Mutations in a nanobody designed against ubiquitin-related modifier 1

The starting design is a nanobody (VHH) that sits against a stretch of loop and short helix on the ubiquitin-related modifier 1 homolog from Aculeata. All structures are predicted, and effects on binding are computed from them rather than measured.

Target sequence: MSIESSSVPVIIEFGGGAELLFDKKKKHSVDLPGNEWTIQKLLFWIKDNLLKERPELFMQGDTVRPGILVLVNDTDWELLGESNYNINSGDTILFISTLHGG

Starting nanobody: EVQLVESGGGLVQPGGSLRLSCAASGYTVDDGDNGWYRQAPGKGREFVAAISRSGNTNYADSVKGRFTISRDNSKNTVYLQMNSLRAEDTAVYYCAALVRDLGRSLYWGQGTQVTVSS

Predicted starting complex, target first:
Amino acid sequence: MSIESSSVPVIIEFGGGAELLFDKKKKHSVDLPGNEWTIQKLLFWIKDNLLKERPELFMQGDTVRPGILVLVNDTDWELLGESNYNINSGDTILFISTLHGG
Amino acid sequence: EVQLVESGGGLVQPGGSLRLSCAASGYTVDDGDNGWYRQAPGKGREFVAAISRSGNTNYADSVKGRFTISRDNSKNTVYLQMNSLRAEDTAVYYCAALVRDLGRSLYWGQGTQVTVSS
Repeated sequence: MSIESSSVPVIIEFGGGAELLFDKKKKHSVDLPGNEWTIQKLLFWIKDNLLKERPELFMQGDTVRPGILVLVNDTDWELLGESNYNINSGDTILFISTLHGG
Repeated sequence: EVQLVESGGGLVQPGGSLRLSCAASGYTVDDGDNGWYRQAPGKGREFVAAISRSGNTNYADSVKGRFTISRDNSKNTVYLQMNSLRAEDTAVYYCAALVRDLGRSLYWGQGTQVTVSS
């Protein structure tokens, strides 16, 4: 098909209070530049392009901070390979903070 | 206790079809994320397909258009319909479940063999 396609459109969503780290904006429709995107690569992109607070409030090392649930098209990322999941065009990735102690 | 029991594996010719079943107990299938993995000889486990609590699906690129994951809540069973089978689909197929209300533990079945050969 097209060889000049060099972006991956996705929807990035935040919930459970995680949106507070992103100026209270819950839904972000973005075109990820290039190709070959994993969730891990996405986390660094989010840090560099969307995050409005200190990085340790969202990430720990190369993954999400403990207490953040990650859903890809409403499926828990653990079933999909976690940070190694290969992102597809049109994916919705939801980050939910579970700060309520439980 | 969560238990997953796969069935429906067998020997099938290239181009053929097979339907795998995963009978679940210890949770209701619409309360968990359910999926299928496979492991060919000498290789690691490979994601095949998943269906979320809300019914959204995810597929590995290698099976898109050929495999369909589904579930029947009344039978508490998850299915994998495999069409247009190829030799490279030969593997032990494992049912997997992640049940968020039970501490987000990942549960596995014992597997069912699928062999695609003339």

Numbering is sequential along each chain, not by an antibody scheme. The nanobody's CDR2 lies along target loop residues N73, D74 and T75, while D33 in CDR1 contacts target T75 and D76. Framework residues Y37 and F47 rest on the target's helical L79 and L80, and CDR3 reaches its acidic D76 and E78. Every mutation is in the nanobody, and each mutant is compared with the baseline, the best design up to that point.

The first mutant is D33H+N56E+R104H. D33 packs on target T75 and hydrogen-bonds to the D76 backbone, N56 hydrogen-bonds to the target N73 backbone, and R104 touches target L69 and forms salt bridges with D76 and E78. The combination is predicted to bind far worse, and no reliable complex emerges. Trading a positive charge for a mostly neutral histidine and adding a glutamate near an acidic surface could both contribute, but the mutations cannot be separated.

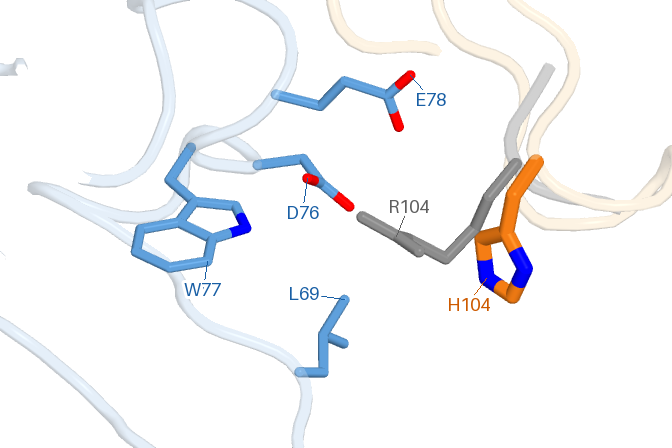
R104H laid onto the baseline pose near target L69, D76, W77 and E78, with the old side chain gray, the new one orange and target residues blue. Each close-up shows one of several predicted models, with close polar atoms joined by dashes; the text counts only contacts that most of the models share.

A50S adds a hydroxyl to a CDR2 alanine that packs on target L79. Predicted binding is essentially unchanged. The serine only grazes target T75, L79 and L80, apparently fitting without offering anything new, and A50 stays.

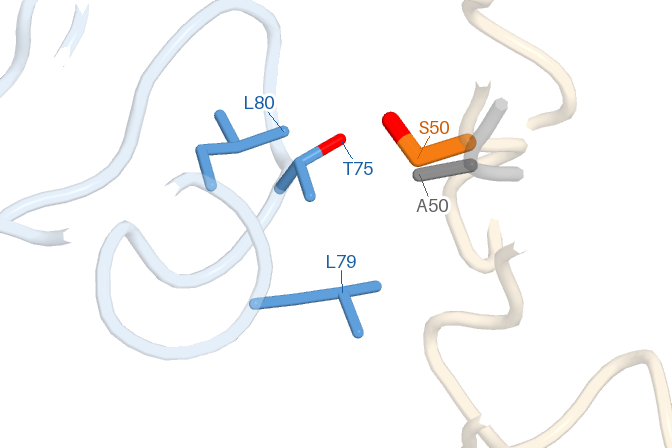
A50S beside target T75, L79 and L80.

S52R lengthens a CDR2 residue that lies against target D74 and T75. It is computed to be strongly unfavorable, with no dependable docking. Although arginine would complement the aspartate's charge, there is probably too little room for it.

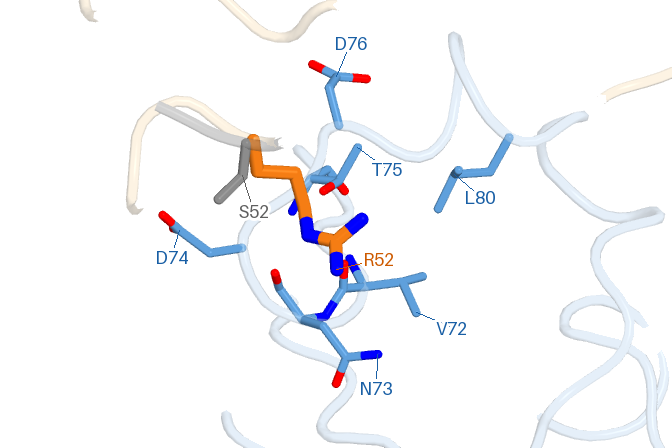
S52R laid onto the baseline pose, with target V72 through D76 and L80.

S52A removes the hydroxyl from the same serine facing target D74 and T75. This mutant is predicted to bind better and becomes the baseline. Alanine keeps both contacts, nanobody S54 now packs on D74, and N56 shifts its hydrogen bond from the target N73 backbone to D74. The smaller side chain seems to let CDR2 settle around the aspartate.

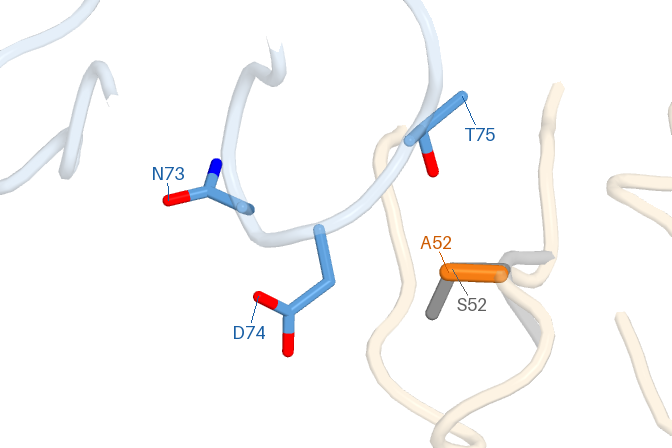
S52A beside target N73, D74 and T75.

A52V places a branched side chain where alanine meets target D74 and T75. The change is predicted to diminish binding sharply, and the complex no longer forms convincingly. As valine is also nonpolar, crowding is the likelier cause.

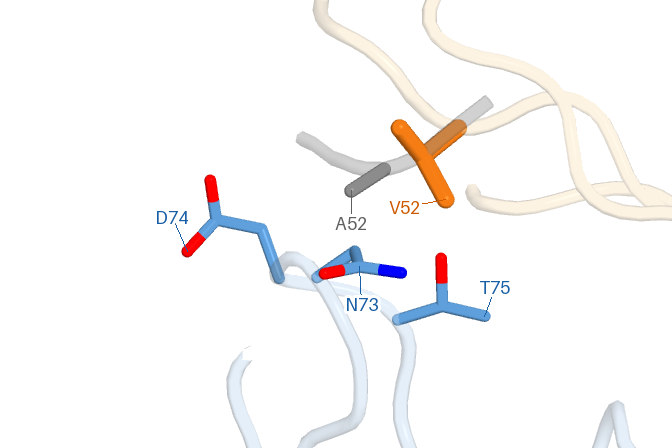
A52V beside target N73, D74 and T75.

In T28D+A52S+R100P, T28 has no lasting target contact, A52 packs on target D74 and T75, and R100 forms a salt bridge with target D76 in this baseline. The mutant is predicted to bind worse. Neither D28 nor P100 engages the target, and the S54 packing and N56 hydrogen bond to D74 that came with A52 disappear. Restoring serine plausibly explains part of the decline, though the other mutations may add to it.

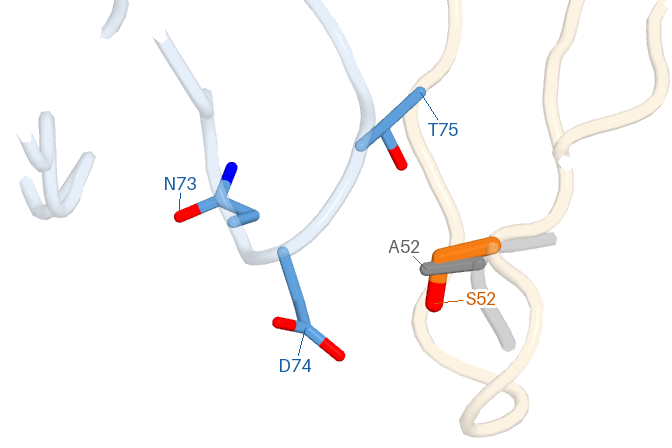
A52S with target N73, D74 and T75.

A96V enlarges a residue at the base of CDR3 that only brushes target L79. It is computed to be favorable and is carried forward. Valine packs on the leucine, probably filling a small hydrophobic gap that alanine leaves open.

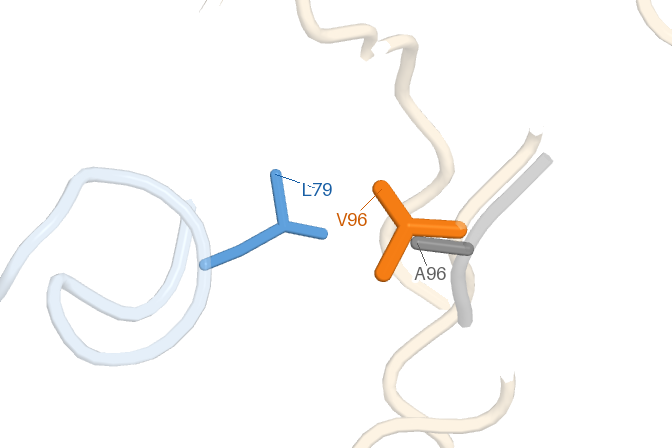
A96V beside target L79.

V96Y replaces that valine, packed on target L79, with an aromatic residue. Much worse binding is predicted, without a trustworthy pose. The space that accepts valine appears too small for a tyrosine ring.

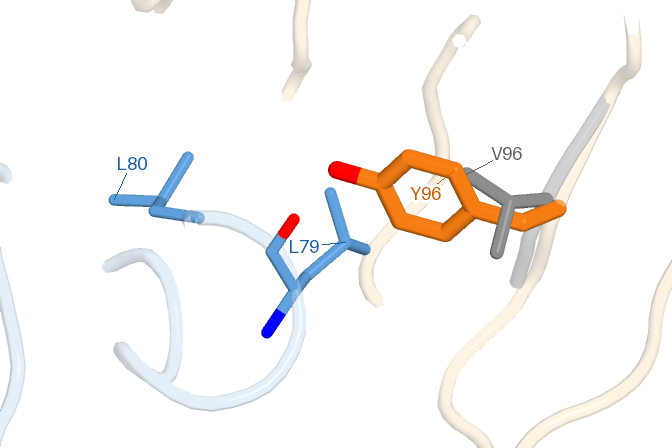
V96Y laid onto the baseline pose, with target L79 and L80.

S54T+R100A+R104Y alters a serine hydrogen-bonded to target D74, an arginine paired with target D76, and another that contacts target L69, D76 and E78. Together they are computed to be highly unfavorable. T54 keeps the serine's contacts, A100 loses touch with the target, and Y104 packs on L69 and D76 and hydrogen-bonds to the latter. Removing both positive charges from this acidic patch is a likely cause, although no mutation is isolated.

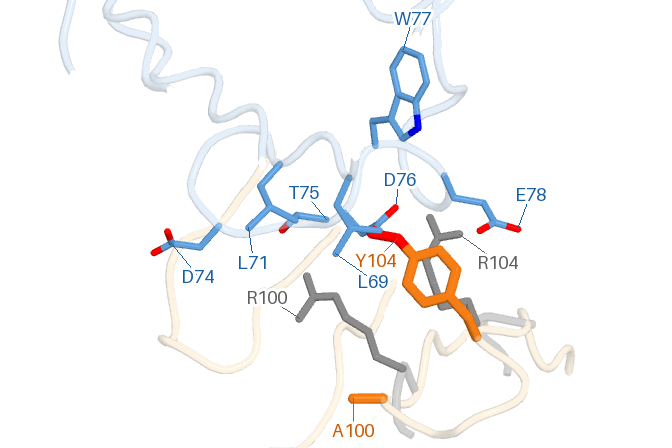
R104Y and R100A with target L69, L71 and D74 through E78.

Y59T+R100Y+R104K changes the same arginines, which pair with the target's acidic patch, and a CDR2 tyrosine in faint contact with target N88. The set is predicted to boost binding and becomes the baseline. The T59 backbone hydrogen-bonds to N88, nanobody N58 gains packing on target N73, and K104 forms a salt bridge with D76, which Y100 merely skims. Credit cannot be assigned, but arginine at 100 is evidently dispensable here, where 104 remains positive.

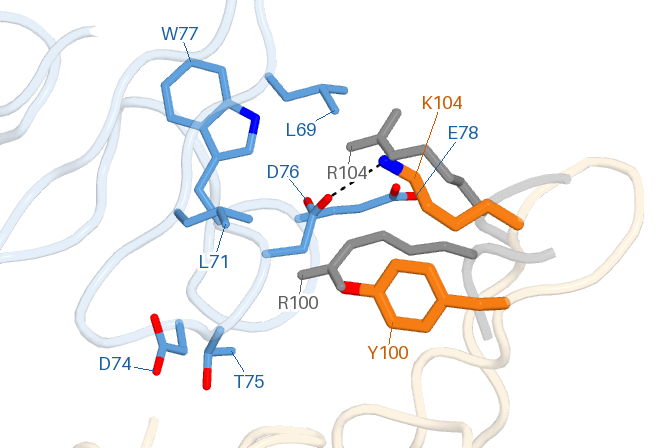
R104K and R100Y with target L69, L71 and D74 through E78.

N34Y replaces a CDR1 asparagine at the fringe of target L79. This mutant is predicted to bind worse. Tyrosine gets no better hold on L79, and nanobody L106 loses its packing there, so the ring may disturb neighboring CDR3.

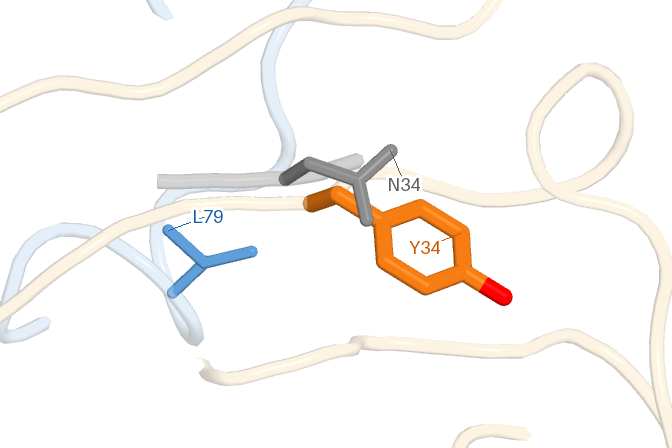
N34Y near target L79.

D33H alone replaces the aspartate that rests on target T75 and hydrogen-bonds to the D76 backbone. It is predicted to diminish binding greatly. Histidine packs on both residues but lacks the hydrogen bond, and nanobody N58 and L106 lose packing on target N73 and E78, respectively. A new bond from Y100 to D76 does not compensate. The short carboxylate seems to suit this backbone site, and its loss may also have hurt the first mutant.

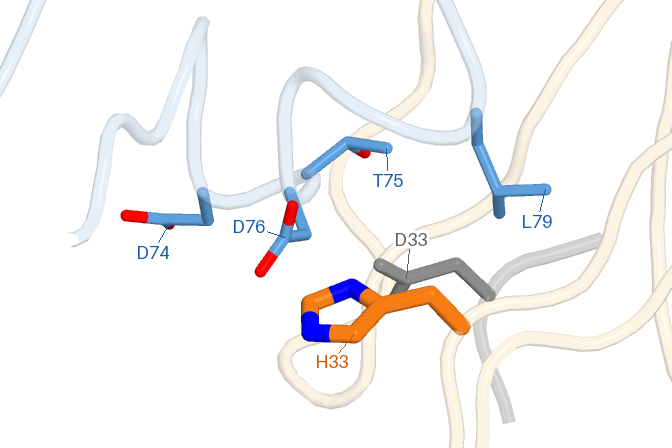
D33H beside target D74, T75, D76 and L79.

N34L+A52Q+T59Y involves residues that respectively graze target L79, pack on D74 and T75, and bond through the backbone to N88. The computed effect is very unfavorable. The nanobody shifts, with Q52 hydrogen-bonding to target T75 and the V72 backbone, and the Y59 backbone to target N86. Nanobody D33 and Y37 change hydrogen-bond partners, and S54 loses its bond to D74. Crowding at 52 would fit earlier mutants, though the other mutations may share responsibility.

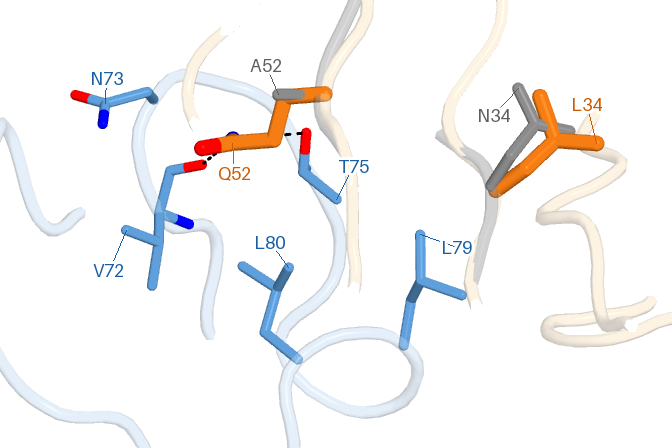
A52Q and N34L with target V72, N73, T75, L79 and L80, the old binder laid onto the new pose.

A52H substitutes an imidazole for the methyl group against target D74 and T75. The prediction is for far worse binding. Histidine hydrogen-bonds to the D74 backbone and nanobody Y37 gains a bond to the target G81 backbone, but S54 loses its hold on D74. Bulk at 52 again seems to displace CDR2.

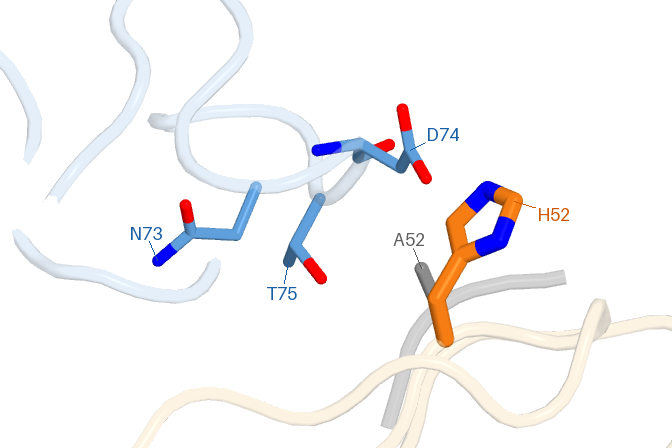
A52H beside target N73, D74 and T75.

D33E extends by a methylene the side chain that contacts target T75 and the D76 backbone. It is computed to be unfavorable. Glutamate keeps the charge and the hydrogen bond, yet nanobody L106 loses contact with target E78. Length appears to matter too, though the contacts only partly explain the result.

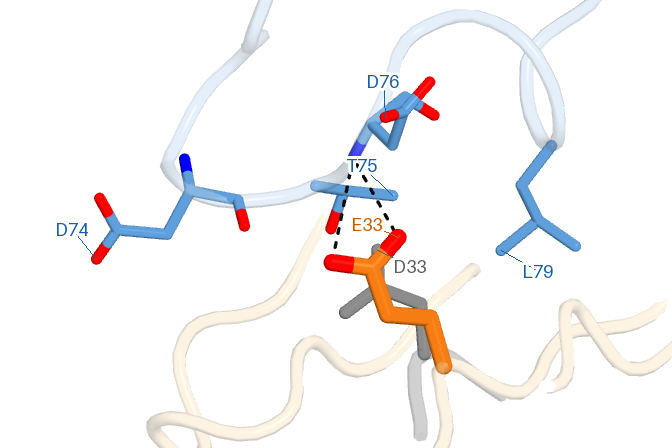
D33E beside target D74, T75, D76 and L79.

K104R exchanges the lysine paired with target D76 for the original arginine. The mutation is computed to be about neutral, so K104 is retained. Arginine bridges to both D76 and E78 without clear benefit, suggesting that either basic residue serves and that the gain from Y59T+R100Y+R104K lies mainly in its other mutations.

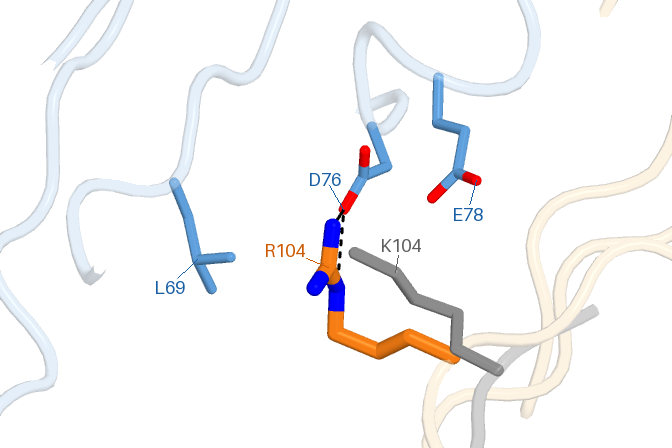
K104R with target L69, D76 and E78.

In G35A+A50P+N56S, G35 lightly touches target L79, A50 grazes target T75, L79 and L80, and N56 hydrogen-bonds to target D74. This combination is predicted to bind much worse. A35 packs on L79, P50 loses it, and S56 bonds to the target N73 backbone instead of D74. Nanobody N58 abandons target V72 and N73 for S89 and D91. Rearranged CDR2 bonding may be responsible, but no single mutation can be blamed.

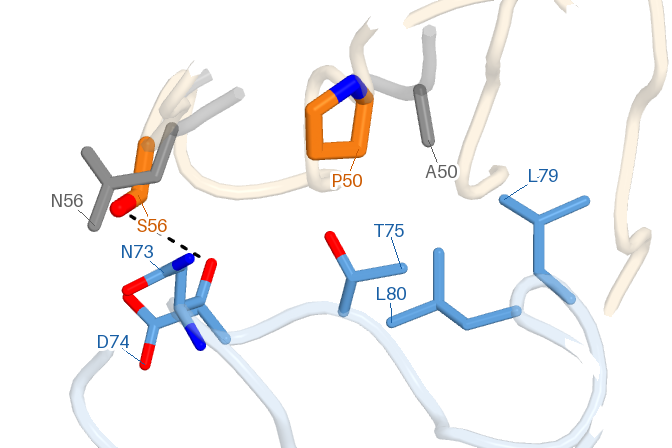
N56S and A50P with target N73, D74, T75, L79 and L80.

The best design overall carries S52A+Y59T+A96V+R100Y+R104K. It has a confidently modelled interface and is predicted to bind far better than the starting nanobody.

Final nanobody: EVQLVESGGGLVQPGGSLRLSCAASGYTVDDGDNGWYRQAPGKGREFVAAIARSGNTNTADSVKGRFTISRDNSKNTVYLQMNSLRAEDTAVYYCVALVYDLGKSLYWGQGTQVTVSS

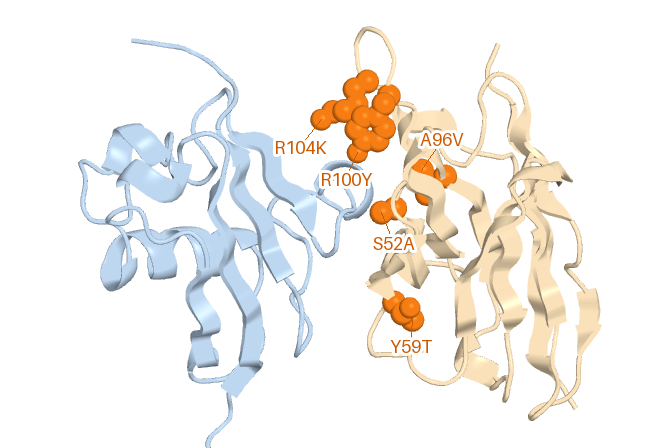
The final complex, with the target pale blue, the nanobody pale orange and the side chains that differ from the start as orange spheres.

The predictions favor a binder that fits closely around the target's N73 to D76 loop. That means alanine at nanobody position 52, hydrogen-bonding S54 and N56 around target D74, N58 bonded to target V72, N73 and T75, and aspartate at 33 facing the D76 backbone. The target's L79 and L80 suit nonpolar packing from nanobody V96, L106 and F47, with Y37 bonded to the L79 backbone. Beside target D76 and E78, where nanobody L98 packs, the models favor lysine or arginine at 104, while 100 need not be charged. They argue against anything larger than alanine at 52, tyrosine at 34 or 96, histidine or glutamate at 33, and probably against leaving CDR3 without a positive charge facing the acidic patch.